User: The target is a DUF4160 domain-containing protein from Alphaproteobacteria: MPTVLTIRNIRVAIYTNDHPPPHVHALKGNQAEARFKLNCPEGPVELWDHEGFRLSELNEISAAITDHLGDICRKWREIHG

The starting minibinder is: QRELLRILAAMQNYGGFSYEEIKELVELLKGSPLSRREKILFYNAFSINAINNDLSKEEVEELKAAFLAAIA

Modelled complex:
């Protein structure tokens, strides 16, 4: 489960045993989890679902994914093919 | 526009925007000099707000399509 971003205590990762469409998981320990669709190659990133995150946290995560979208999309393709 | 960026900050921190408010925002974005990145941030804030909003499924899909057209 390669980590693509870390935002303080929030880990954003690509699950290697996963399926299309291209997406990432954001995890805050066992307190919160979210899935974001990448819409590769150009986005826009879109929140798919979440539990436990605050509004400001979700926006911070989506902005970070947007800023690194090219690298994350390339990594997703490398892993899933 | 500084007003649009202030609205973005509000959306990112607060929910409760109505269908009509979001529809008006999309029209403002179409005419704005904002970058593609800035417009994507509005889309992200909208889509995140839509999860906990009173909007119908049909309203959400209509507004998403309008946002995506404004970003292109």
């Amino acid at each position: 489960m390669p980590t693509v971003l870390t935002i303080r205590n929030i880990r954003v990762a690509i699950y290697t045993n996963d399926h299309p469409p291209p997406h990432v998981h954001a995890l805050k320990g066992n307190q919160a989890e979210a899935r974001f669709k990448l819409n590769c190659p150009e986005g826009p990133v879109e929140l798919w679902d979440h539990e436990g995150f605050r509004l400001s946290e979700l926006n911070e995560i989506s902005a970070a994914i947007t800023d690194h979208l090219g690298d994350i999309c390339r990594k997703w393709r490398e892993i899933h093919g | 526009q500084r007003e649009l960026l202030r609205i973005l900050a509000a959306m990112q921190n607060y929910g409760g925007f109505s269908y009509e408010e979001i529809k008006e925002l999309v029209e403002l974005l179409k005419g704005s000099p904002l970058s593609r990145r800035e417009k994507i941030l509005f889309y992200n804030a909208f889509s995140i707000n839509a999860i906990n909003n009173d909007l119908s499924k049909e309203e959400v899909e209509e507004l998403k399509a309008a946002f995506l057209a404004a970003i292109a």

How does it sit?

Advisor: All structures and binding outcomes here are computed rather than measured. Binder helix 3 supplies most contacts: I48 nestles among target L47, L55, L58 and N59, while binder Y43 and N44 hydrogen-bond to target E46 and T66. Helices 1 and 4 also reach the target.

User: Would the binder swap A45T likely compromise its hold?

Advisor: Yes, the predicted loss is severe. A45 in helix 3 only grazes target N59, and with threonine no reliable complex emerges. There may be too little room for a branched side chain.

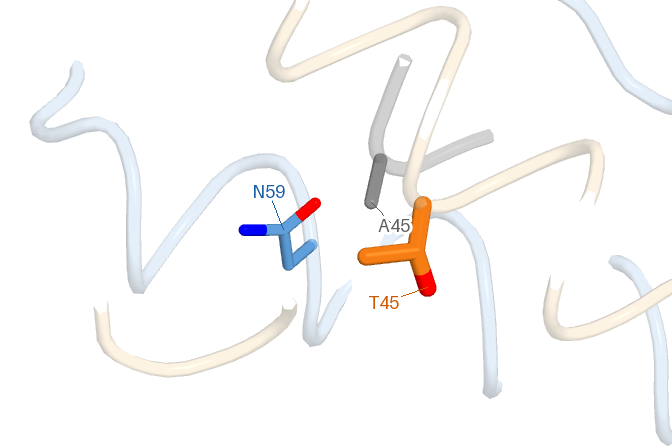
A45T beside target N59, with the old side chain gray, the new one orange and the target blue. Each close-up shows one of several predicted models, with close polar atoms joined by dashes; the discussion ignores those that don't recur across predictions.

User: Is binding lost with I48F?

Advisor: Yes, predicted binding declines sharply. Isoleucine fits the target's leucine-rich patch, whereas the phenylalanine variant has no convincing placement. The ring is plausibly too bulky.

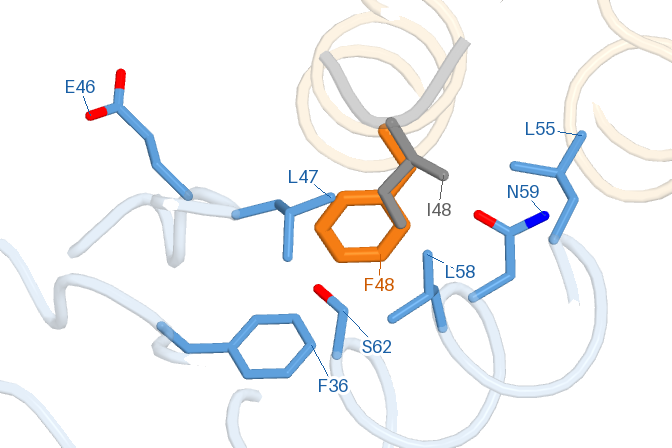
I48F among target L47, L55, L58 and N59.

User: Comment on whether Q12N favours or disfavours binding.

Advisor: It strongly disfavours predicted binding. Q12 in helix 1 rests against target N59 and makes a backbone hydrogen bond with it. Asparagine leaves the docking uncertain, perhaps because its shorter side chain cannot preserve that fit.

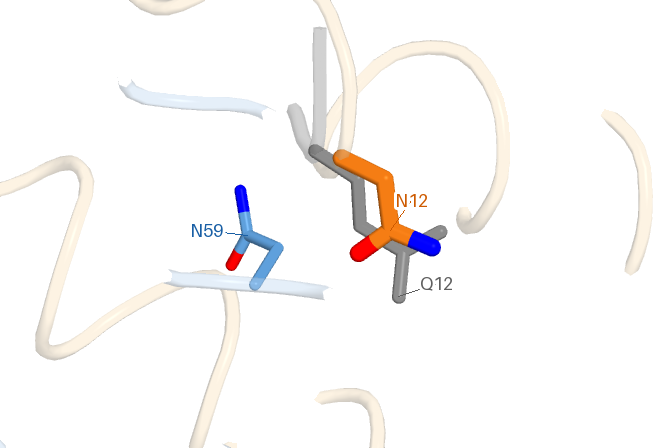
Q12N beside target N59.

User: Is binding diminished in the N44Q variant?

Advisor: No, it is predicted to be enhanced. Glutamine keeps the packing against target S62 and the bond to T66, adding hydrogen bonds to target S62 and the V45 backbone. The extra methylene seems to bring the amide within reach of more partners. This variant becomes the parent sequence, on which further swaps are made.

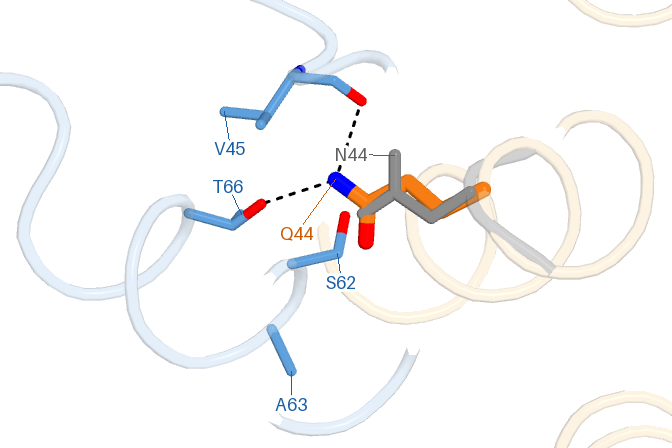
N44Q with target V45, S62 and T66.

User: I need a binder at least as good as the parent sequence. Does L41A with Q44K and I48A clear that bar?

Advisor: No, it is predicted to fall far short, with no dependable bound arrangement. These helix 3 swaps trim the side chains meeting target A63 and the leucine patch, and replace a hydrogen-bonding amide with a positive charge. No single swap can be blamed.

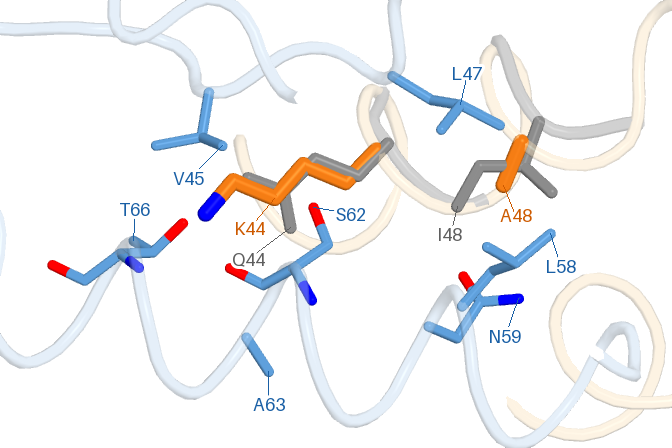
Q44K and I48A laid onto the earlier pose, near target L47, S62 and T66.

User: Is the L8F variant predicted to bind less well than the parent sequence?

Advisor: Yes, weaker binding is predicted. Neither residue at this helix 1 position steadily touches the target, so the effect is probably indirect. Binder Q12 loses target N59, although binder Q44 gains packing and R36 trades its bond to the backbone of target E42 for a salt bridge.

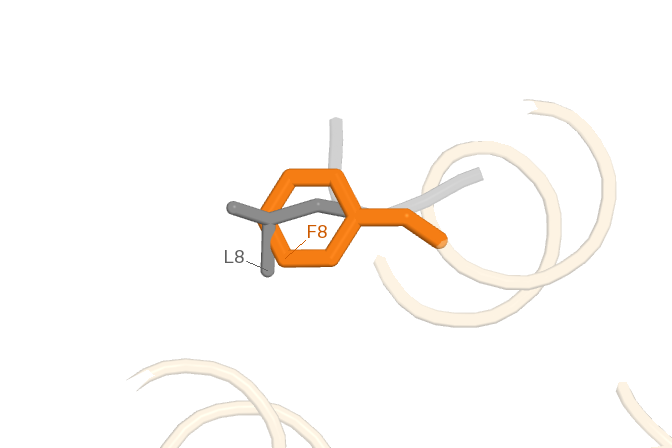
L8F, with no target residue close enough to draw.

User: Would N13L likely compromise the binder's hold?

Advisor: Yes, the hold is expected to loosen. Both residues merely brush target L55 and S56 from helix 1. Binder I40 loses contact with target P44, but the local contacts do not explain the decline.

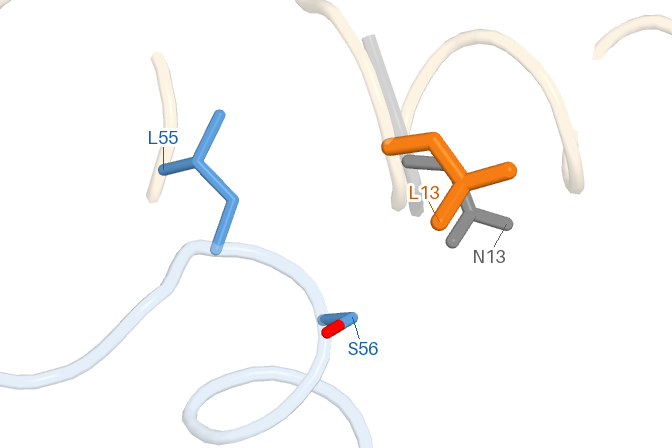
N13L near target L55 and S56.

User: Is binding lost with I48L?

Advisor: Yes, modelled binding drops steeply, and no trustworthy pose emerges. Leucine matches isoleucine in size but branches differently, suggesting that the target's leucine patch is sensitive to shape.

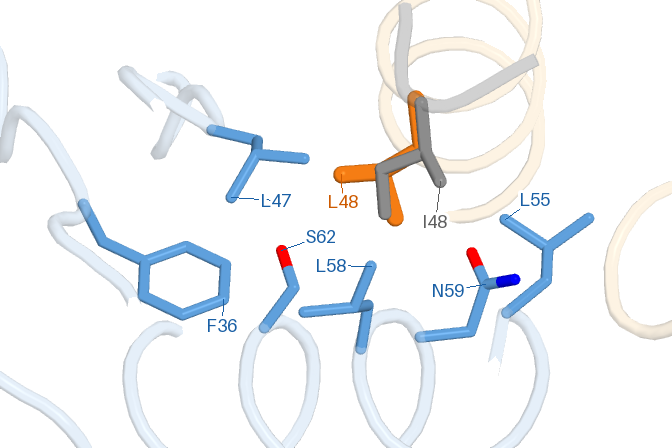
I48L among target L47, L55, L58 and N59.

User: Does I48N favour or disfavour binding?

Advisor: It is predicted to do neither, and the parent sequence keeps I48. Asparagine still meets target L47 and L58 and hydrogen-bonds to target N59 and S62, while binder N49 picks up target L55. Polar bonds at the patch's edge may offset the reduced hydrophobic contact.

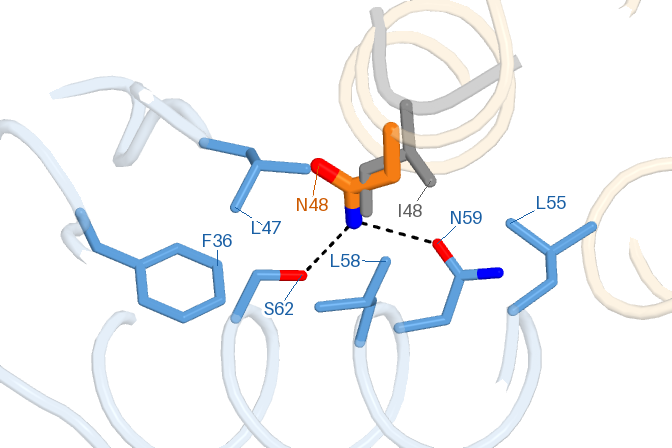
I48N with target L47, L58, N59 and S62.

User: Is binding diminished in the K64Q variant?

Advisor: No, computed binding is about the same. The salt bridge from helix 4 to target E46 disappears, as do binder R36's bond to target E42 and binder Q44's packing against target S62. The bridge appears dispensable, though the swap is not carried forward.

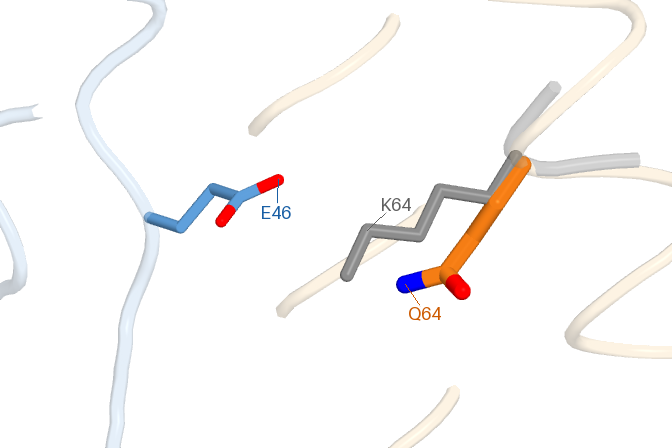
K64Q near target E46.

User: Does Y43W at least match the parent sequence?

Advisor: No, it falls short in the prediction. Tryptophan still lies against target P44 but loses tyrosine's hydrogen bond to target E46, suggesting that the hydroxyl matters. Contacts also shift at binder R36 and Q44.

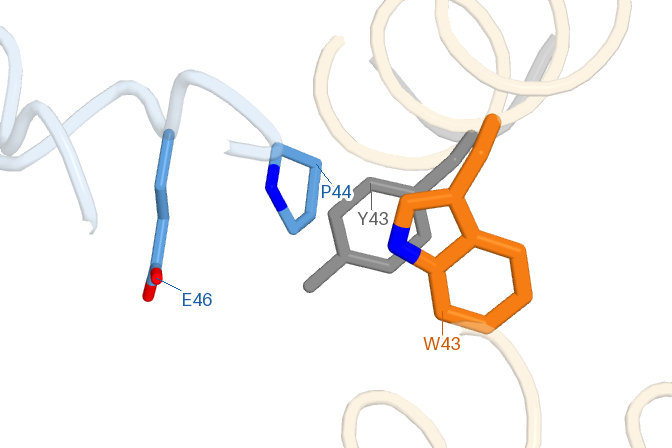
Y43W beside target P44 and E46.

User: Is weaker binding predicted for R36M?

Advisor: No, comparable binding is expected. Arginine in helix 3 bonds to the backbone of target E42, while methionine finds no lasting partner, and binder I40 and Q44 lose some packing. These losses seem tolerable, but the parent sequence stays unchanged.

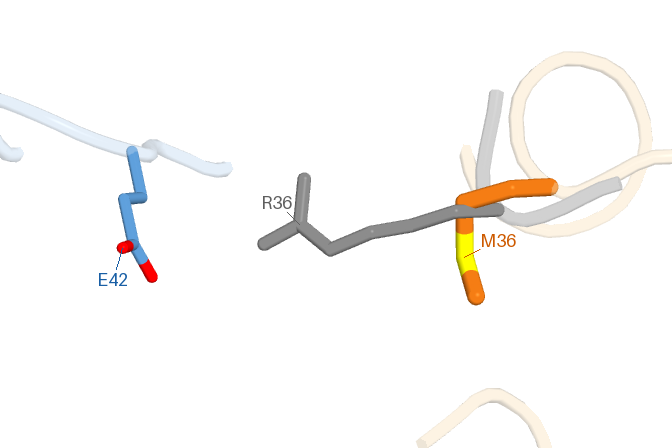
R36M near target E42.

User: Would I40D, S47N and I51F together likely compromise the hold?

Advisor: Unlikely; the hold is predicted to tighten, and this becomes the parent sequence. Along helix 3, D40 meets target P44 as isoleucine does. Binder S47 only skims target E46, whereas N47 hydrogen-bonds to the backbone of target L47. Binder F51 extends its position's contact from target L47 to W48 and D49. Binder Q44 exchanges its bond to target V45 for packing and stops packing against target S62. Fuller engagement of the target's strand may explain the gain, but no swap is tested alone.

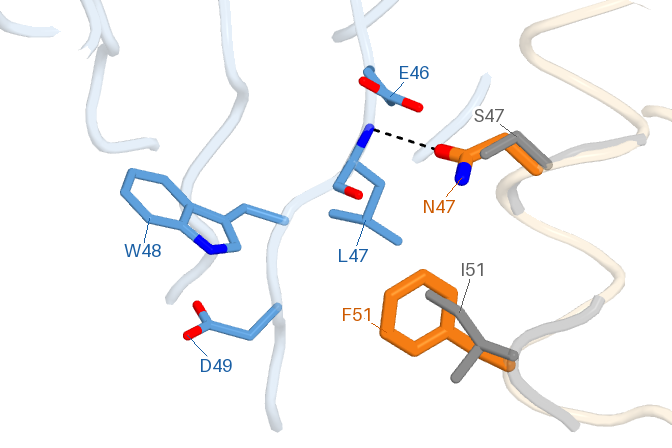
I51F and S47N along target E46, L47, W48 and D49.

User: Is binding lost with N13T?

Advisor: Yes, expected binding falls heavily, with no credible docking. Binder N13's faint contact with target L55 and S56 hardly explains this, though threonine's branching may suit the helix poorly.

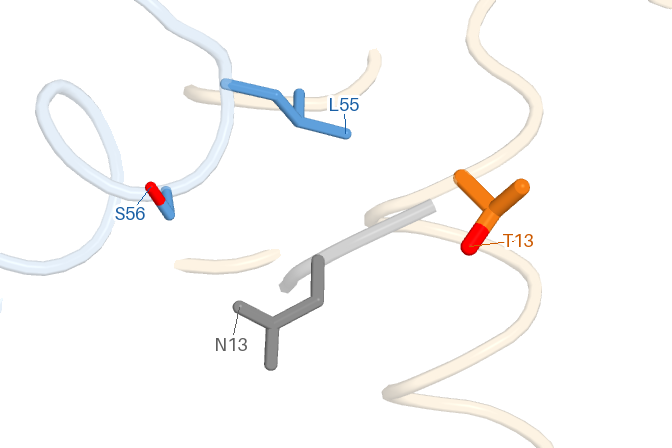
N13T laid onto the earlier pose, near target L55 and S56.

User: Comment on whether combining N13S, R37M and Y43E favours or disfavours binding.

Advisor: It greatly disfavours predicted binding, leaving the pose unresolved. Methionine cannot make binder R37's salt bridge to target D67, and glutamate replaces binder Y43's ring with a charge that may repel target E46. Binder N13, near target L55 and S56, changes too, so the causes cannot be separated.

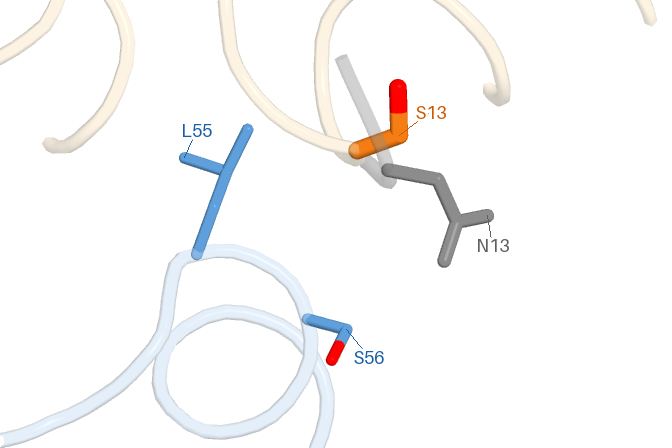
N13S laid onto the earlier pose, near target L55 and S56.

User: Is binding diminished in the L28Q variant?

Advisor: No, modelled binding is enhanced, and the swap is kept. Neither residue at this helix 2 position holds a target contact. Binder Q44 regains packing against target S62, hinting at an indirect adjustment, but the cause is unclear.

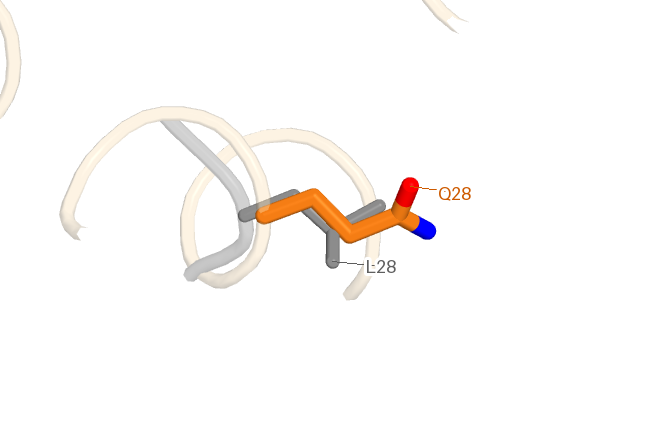
L28Q, with no target residue close enough to draw.

User: Which design is best overall?

Advisor: The one carrying L28Q, I40D, N44Q, S47N and I51F, predicted to bind far better than the start: QRELLRILAAMQNYGGFSYEEIKELVEQLKGSPLSRREKDLFYQAFNINAFNNDLSKEEVEELKAAFLAAIA

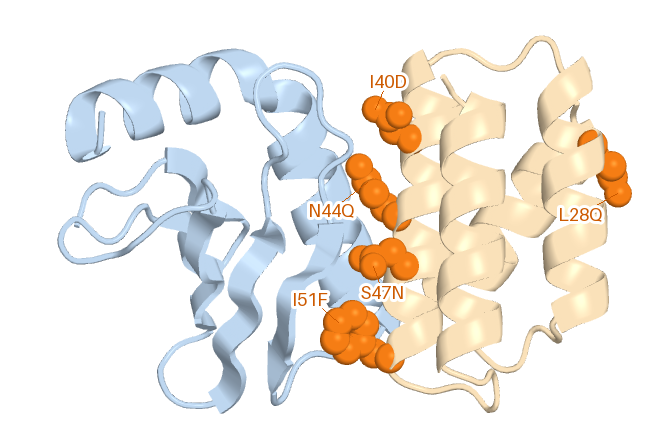
The final complex, with the target pale blue, the binder pale orange and the changed side chains as orange spheres.

User: What does this target want from a binder?

Advisor: The predictions favour a helix that combines close packing with well-placed hydrogen bonds. On the binder, that means glutamine at 44 reaching target S62 and T66, tyrosine at 43 meeting target P44 and E46, and isoleucine at 48 in the leucine patch, where asparagine does about as well. An amide at 47 and an aromatic ring at 51 appear to suit the target's strand, at least alongside binder D40. Binder Q12 against target N59 is favoured, as is Q28 away from the interface. Binder R37 pairs with target D67, though its own contribution is untested, while the charges at binder 36 and 64 each seem optional.

The predictions argue against phenylalanine or leucine at binder 48, tryptophan at 43 and asparagine at 12. They also favour leaving binder L8, N13 and A45 alone: little contact with the target does not make a position free to change.